# Side-chain variants of a minibinder against alkyl hydroperoxide reductase C

The target was bacterial alkyl hydroperoxide reductase C.

Target sequence: MPLQLGQPAPDFTLKSTKGKISLSDYKGKWVVLFTHPADFTPICSTEVPEFARRSNEFEKLNAQLIGASVDSVFSHIAWIKDLEKSTGVKIDYPIVADINKELAKKYQVYDEESGLTYRGVFIIDPEGKLQYALYHPMQMGRSVEEILRVLKALQTGGLTPAEWKPGEPLLEEPKTEI

Starting binder sequence: HVDAEQPSYKDVEALEKELQDKDNGAAEAEIEAYLKVKAEFFKKREAGASEEELMRLLREMYRMLQEALEIIANQ

Backbone model:
Amino acid sequence: MPLQLGQPAPDFTLKSTKGKISLSDYKGKWVVLFTHPADFTPICSTEVPEFARRSNEFEKLNAQLIGASVDSVFSHIAWIKDLEKSTGVKIDYPIVADINKELAKKYQVYDEESGLTYRGVFIIDPEGKLQYALYHPMQMGRSVEEILRVLKALQTGGLTPAEWKPGEPLLEEPKTEI
Amino acid sequence: HVDAEQPSYKDVEALEKELQDKDNGAAEAEIEAYLKVKAEFFKKREAGASEEELMRLLREMYRMLQEALEIIANQ
């Protein structure tokens, strides 16, 4: 089924570094789900710790970070230990082991040629509805700062102008269209 | 056919998938040992290690996964 903003985000129940999890377990919270191409690669190794460095900011926004790739849970565990050792950053959010490519296909990030995923970011609201989808090619690292900005904008429930930064005013609601 | 003397990384991944599906806790120590070798493989690959050195690590990884699966199967 195609992804549509404002519709239920595709559910999944998969093993992760924090045990078996389902997307639906997180109803009541925002979810920031991000996919990465492969464990133990240079760009992914900068992104996973950077999300972790900002994890308190996501927590304050009532948002759960969830990582995912097509690597096994064993790969994730080894990679996290390696990253924590090399960076000093604790990586406490779950990383899903999408070994059968179910999540990757449902979220339209699976690249058949490589057998890996593009760099996707999906923000799911507390009702389980998809409110944001971002796709980066594999060679382009993501901005955690921009993801936080978008999350805050979504949470305003209002009209954010171009180049809006958190704390700036919202636009007024327009009059009823003619 | 898988050649256990010349396993590819895909062959290793296939055993990891099988392990993820079948793990019952019986091989925890063997899995932990395997994860250390996996981390070493990627560090050596990042450092530009030779194809021969990477193949040696792949063979070790493949053997360790087979051993873990055998322990699980003997439950």

All structures and outcomes described here were computed, and none rests on measurement.

1. The first mutant combined E16R and D21S in binder helix 1, where E16 hydrogen-bonded to target S72 and D21 had no lasting contact. Predicted affinity went down sharply relative to the starting design. No reliable pose emerged, possibly because arginine could not replace glutamate as a hydrogen-bond acceptor, although neither mutation was tested alone.

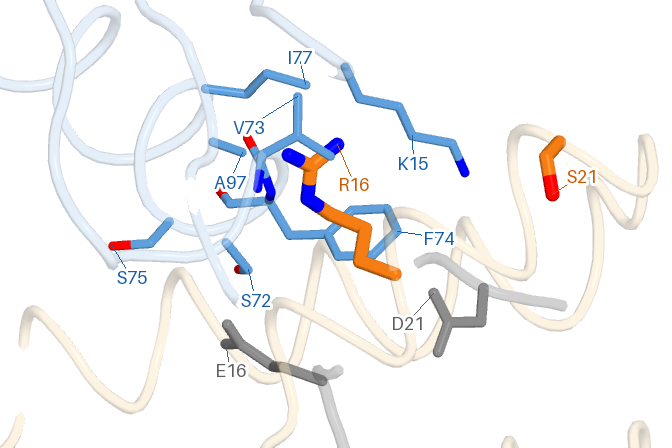
E16R and D21S overlaid on the earlier pose, with old side chains gray, new ones orange and target residues, including S72 and F74, blue. The close-ups each come from a single predicted structure, whose polar contacts are dashed; the text goes by what most predictions agree on, which may be fewer bonds.

2. I31L changed a helix 2 residue that rested against target F74. The binder was predicted to hold the target about as tightly as before, and the starting design was retained. Leucine met the same ring, suggesting that either branched hydrocarbon could cover it.

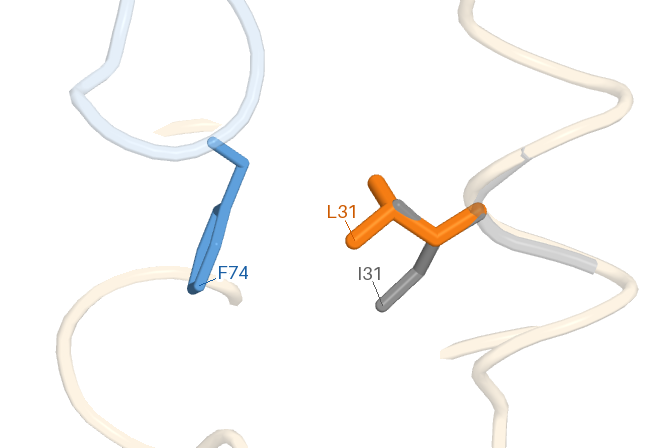
I31L beside target F74.

3. E16Y put an aromatic ring in place of the glutamate bonded to target S72. The modelled interaction suffered severely. The binder could not be placed with confidence, and tyrosine was perhaps too bulky and rigid to reproduce the bond.

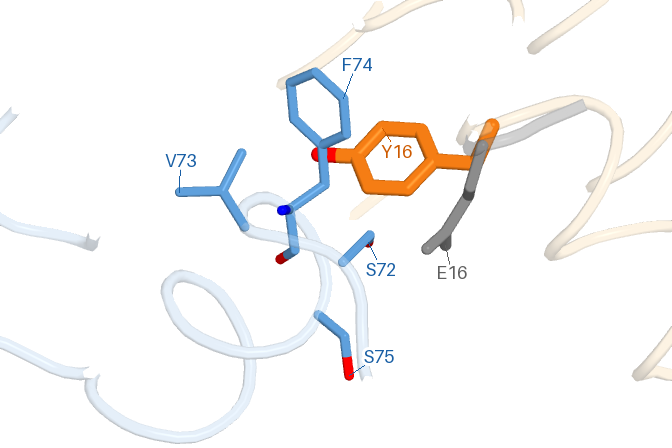
E16Y overlaid on the earlier pose, near target S72 to S75.

4. E16Q exchanged the same partner of target S72 for an amide of similar size. With it in place, predicted binding fell steeply. The pose was again uncertain, which suggested that the site needed the carboxylate itself, a stronger acceptor than an amide.

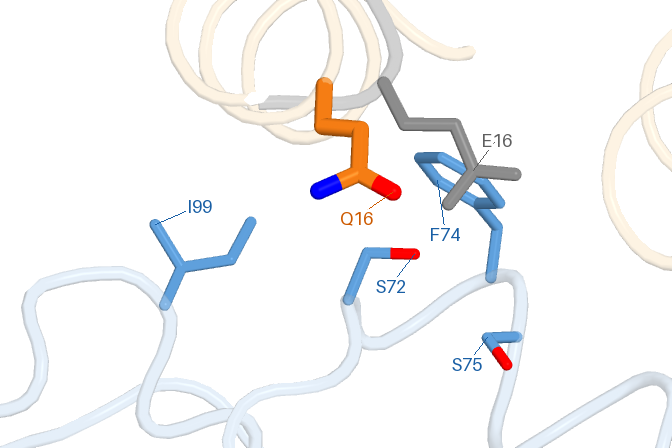
E16Q near target S72, F74, S75 and I99.

5. K17L and Q20E altered two helix 1 residues lying against target I99, of which Q20 also touched and hydrogen-bonded to target K15 and V73. Predicted affinity went down. No dependable pose resulted; one possible cause was that a glutamate side chain cannot donate a hydrogen bond to the target backbone.

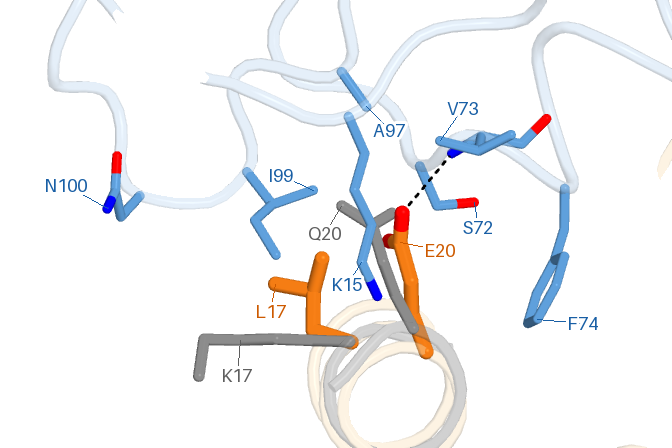
K17L and Q20E near target K15, V73 and I99.

6. K17L was next paired with E46W in helix 2; K17 lay against target I99, while E46 grazed target P42. The binder was expected to hold on more loosely than the starting design. Its placement was unresolved, leaving no contacts to explain the loss or assign it to either mutation.

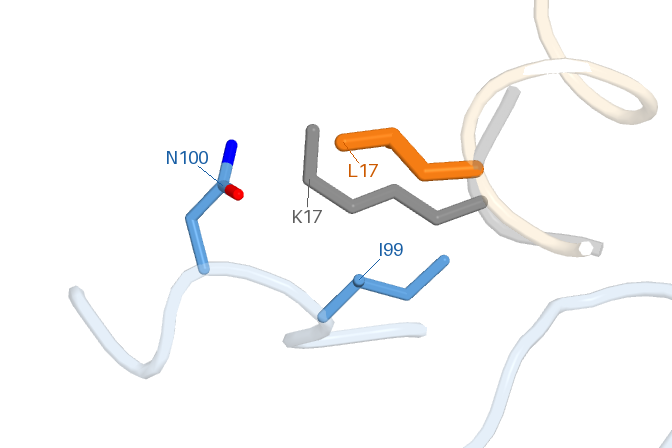
K17L near target I99 and N100.

7. D21W and L35F changed a residue with no steady partner and a helix 2 leucine seated on target F74 and A78. The computed interaction suffered greatly. No convincing pose was found. Phenylalanine may have crowded a snug nonpolar site, but the tryptophan could also have contributed.

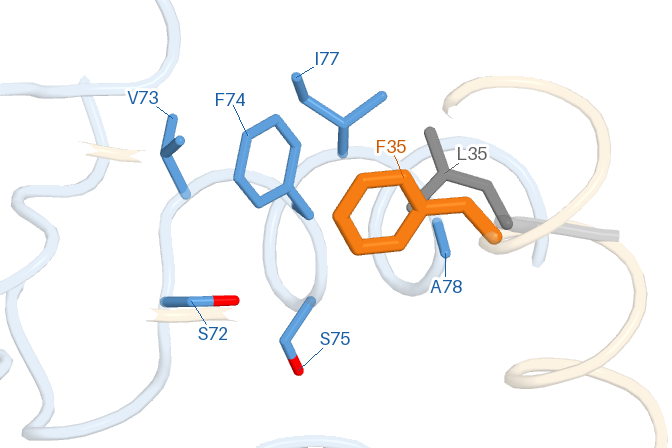
L35F overlaid on the earlier pose, near target F74, S75 and A78.

8. A14E and D21E introduced glutamates at two helix 1 positions without persistent target contacts. Predicted binding rose markedly, and this mutant became the best design so far. E21 brushed target I99 and N100, E14 remained free, and binder Y9 and K38 gained contacts with target L116 and F40, respectively. These contacts hardly explained so large a gain; glutamate, which favors helices more than aspartate does, may have steadied helix 1.

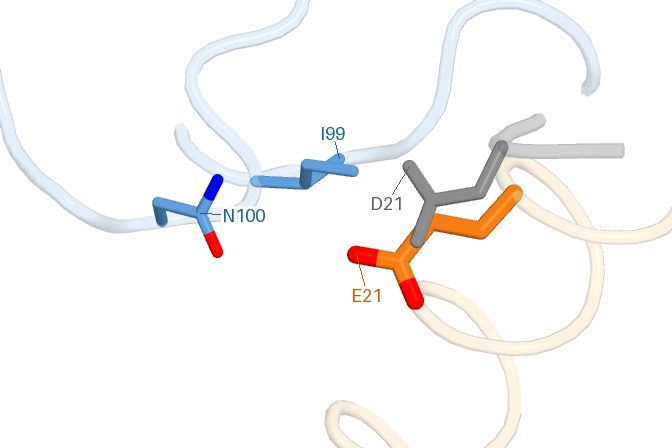
D21E beside target I99 and N100.

9. On this new background, A39Y and R45L replaced helix 2 residues that sat against target F40 and skimmed target T41, respectively. Predicted affinity went down. The binder shifted, with Y39 meeting target K81 and D82, L45 finding no partner, and E16 losing its bond to the backbone of target S72. The larger ring may have displaced the helix.

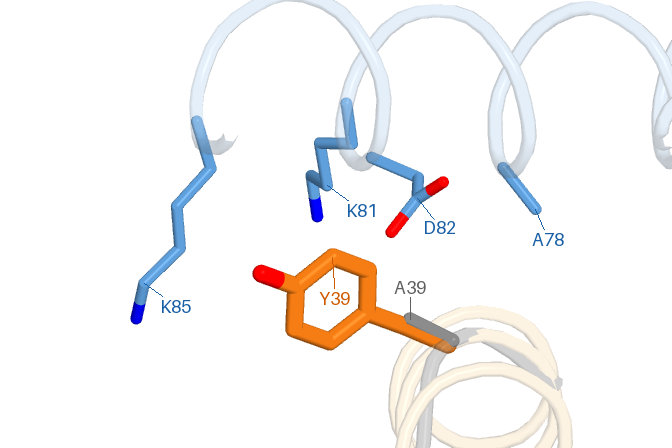
A39Y near target A78, K81, D82 and K85.

10. A39W alone enlarged the alanine facing target F40. The binder was predicted to hold on more loosely than the best design so far. The pose again moved, and W39 lay against target D82 and K85, hydrogen-bonding to the former. Close approach to target F40 thus seemed to require a small side chain.

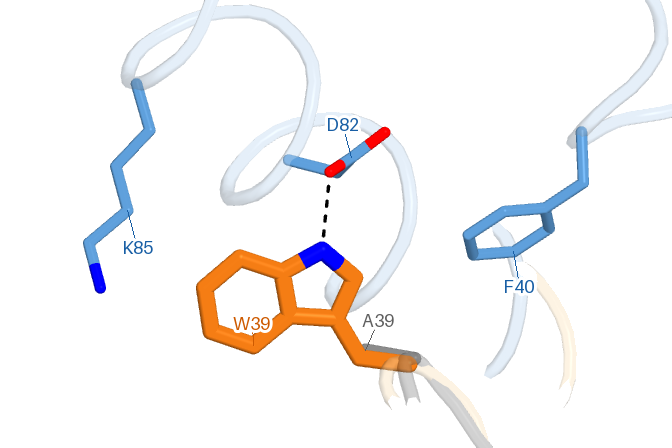
A39W near target F40, D82 and K85.

11. I31S made the residue covering target F74 small and polar. The modelled interaction suffered badly. No trustworthy pose remained. Since leucine had been tolerated, the likely cause was the loss of nonpolar bulk against the ring.

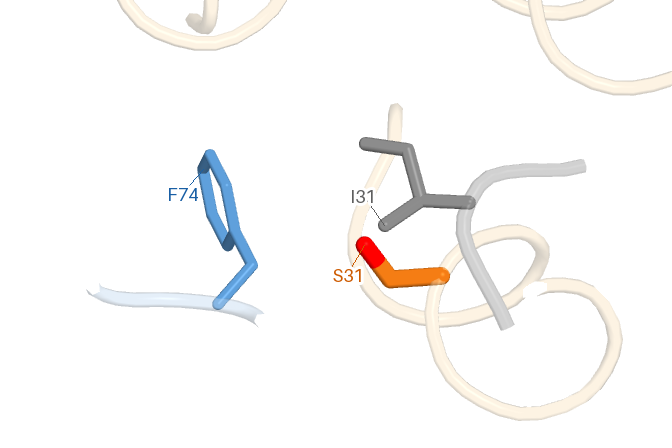
I31S beside target F74.

12. Q20W replaced the glutamine nestled among target K15, S72, V73 and I99 and bonded to the V73 backbone. With tryptophan in place, predicted binding fell sharply. The binder had no well-defined placement, probably because the indole could not fit that space while preserving the bond.

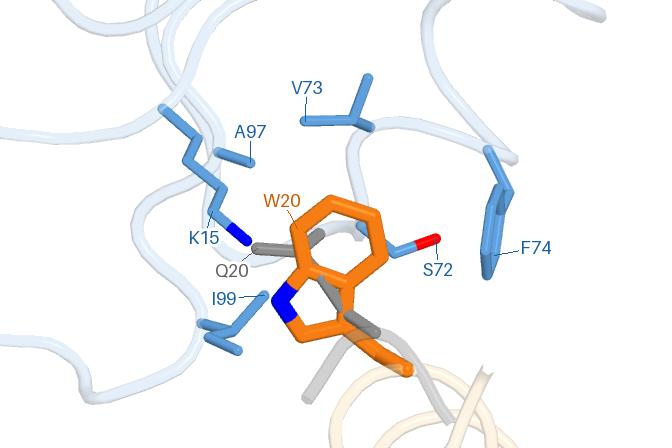
Q20W near target K15, S72, V73 and I99.

13. Y9K and K10T lay early in helix 1, where Y9 touched target L116 and K10 met target G115 and bonded to the backbone of target E112. Predicted affinity went down. Neither new residue kept a steady contact, suggesting that the binder had lost its hold on this target loop, though the two effects could not be separated.

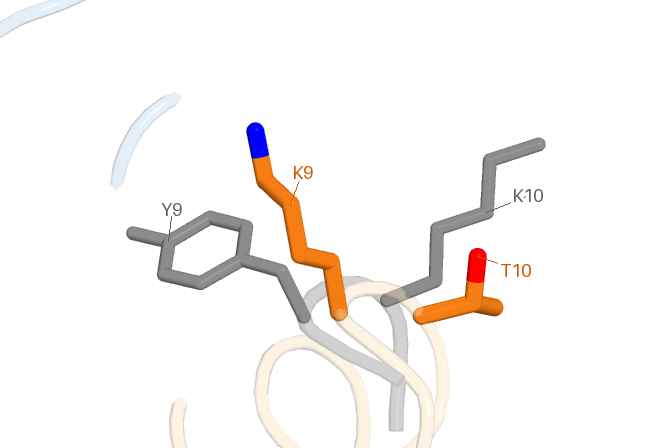
Y9K and K10T, with no target residue close enough to be drawn.

14. E46I removed the glutamate that now rested on target P42. The binder was predicted to hold on far more loosely than the best design so far. Isoleucine found no lasting partner and the pose shifted, perhaps because the shorter, branched side chain could not reach the proline.

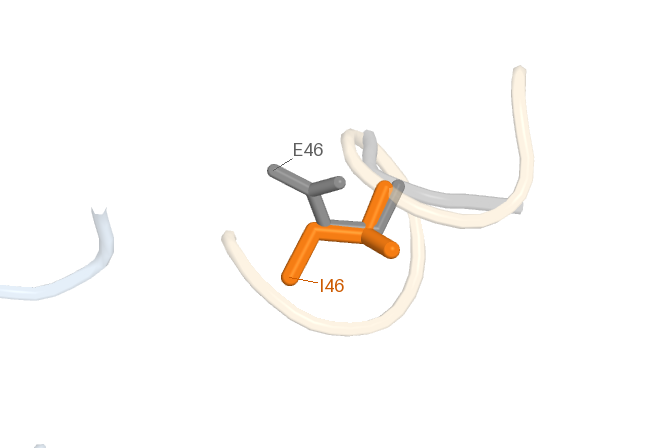
E46I, with no target residue close enough to be drawn.

15. K10P and Q20E changed residues bonded to the target backbone at E112 and V73, respectively. The computed interaction suffered heavily. No credible pose was obtained. Both hydrogen bonds were presumably lost, and proline may also have distorted helix 1.

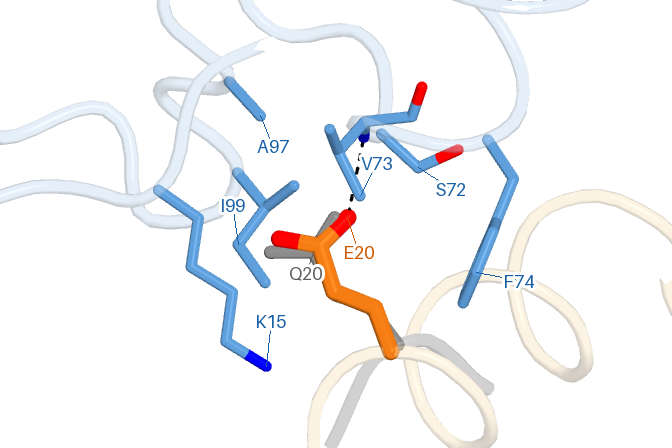
Q20E near target K15, V73 and I99.

16. F42N replaced a helix 2 ring that lay across target A38, F40 and T41. Predicted binding rose, and the mutation was carried forward. N42 hydrogen-bonded to the backbone of target D39, and binder E46 reached target T41, although binder Y9 left target L116. The exposed backbone of this loop apparently suited a small amide better than an aromatic ring.

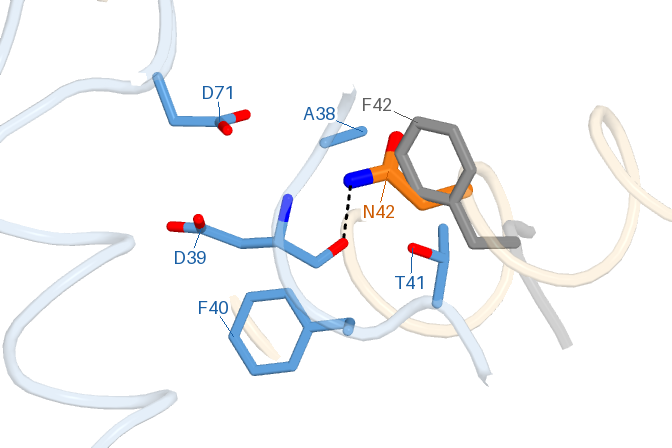
F42N near target A38, D39, F40 and T41.

17. E13M changed a helix 1 glutamate that formed a salt bridge with target K101 and, in the starting design, had lain near target D71. Predicted affinity went up, making this the best design so far. M13 only brushed target V70, D71 and I99, but binder Y9 regained target L116, and binder K10 formed a salt bridge and a hydrogen bond with target E112. A neutral side chain may have relieved repulsion from target D71.

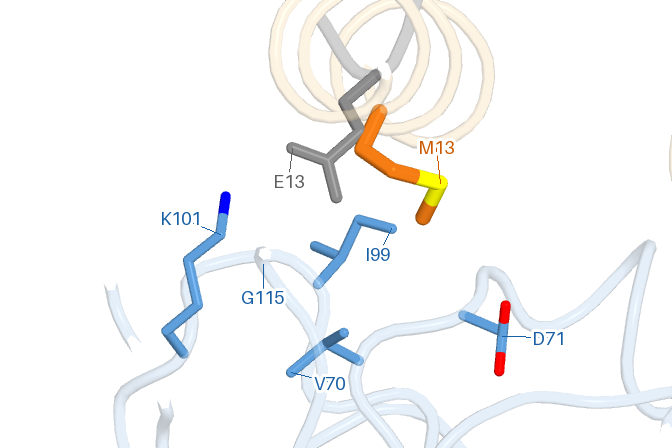
E13M near target V70, D71, I99 and K101.

18. D23W and K43L altered a binder loop residue resting on target F74 and a helix 2 lysine grazing target F40. The binder was expected to hold on about as tightly as the best design so far, and neither mutation was kept. W23 stayed on target F74 and L43 met target P42, so added nonpolar surface seemed to bring no net benefit.

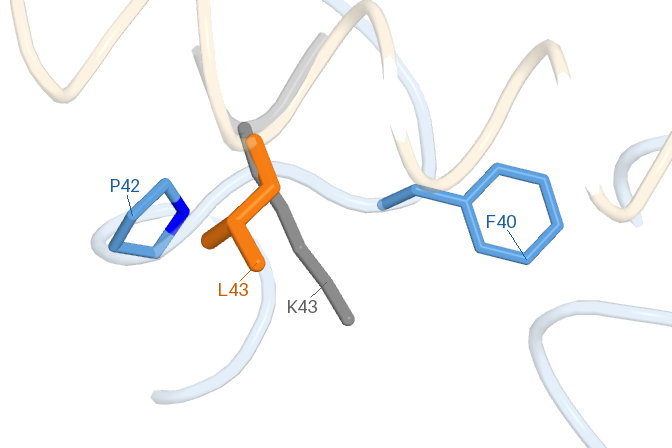
K43L near target F40 and P42.

The best design overall carried E13M, A14E, D21E and F42N. It had a confidently modelled interface and was predicted to bind far better than the starting design.

Final binder sequence: HVDAEQPSYKDVMELEKELQEKDNGAAEAEIEAYLKVKAEFNKKREAGASEEELMRLLREMYRMLQEALEIIANQ

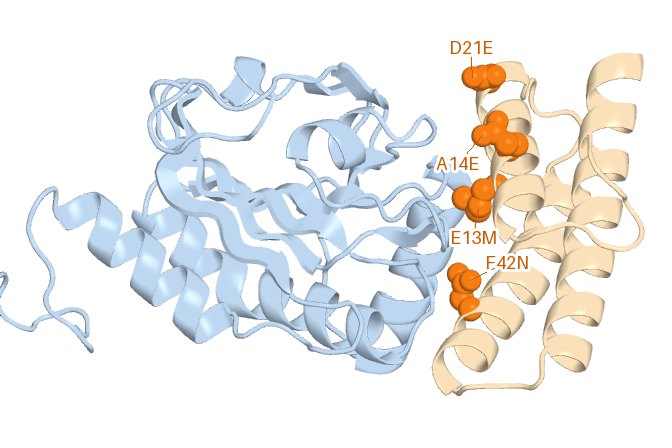
The final complex, with the target pale blue, the binder pale orange and side chains that differ from the start as orange spheres.

On binder helix 1, the predictions favored specific polar contacts: a carboxylate at position 16 for target S72, and glutamine at 20 for the backbone of target V73. They also favored keeping Y9 and K10 against the target loop from E112 to L116, and a neutral methionine at 13 near target D71. Glutamates at 14 and 21 helped when introduced together, and in the final model E14 formed a salt bridge with target K101.

On helix 2, the predictions favored aliphatic residues at 31 and, less certainly, 35, which joined binder L19 around target F74. They preferred alanine at 39 against target F40, asparagine at 42 for the backbone of target D39, and glutamate at 46 against target P42. Binder K38 paired with target D71 and S75 but was never varied. The changes to avoid, by these predictions, were removing the carboxylate at 16, placing large rings at 20 or 39, making 31 small and polar, and shortening 46 to isoleucine.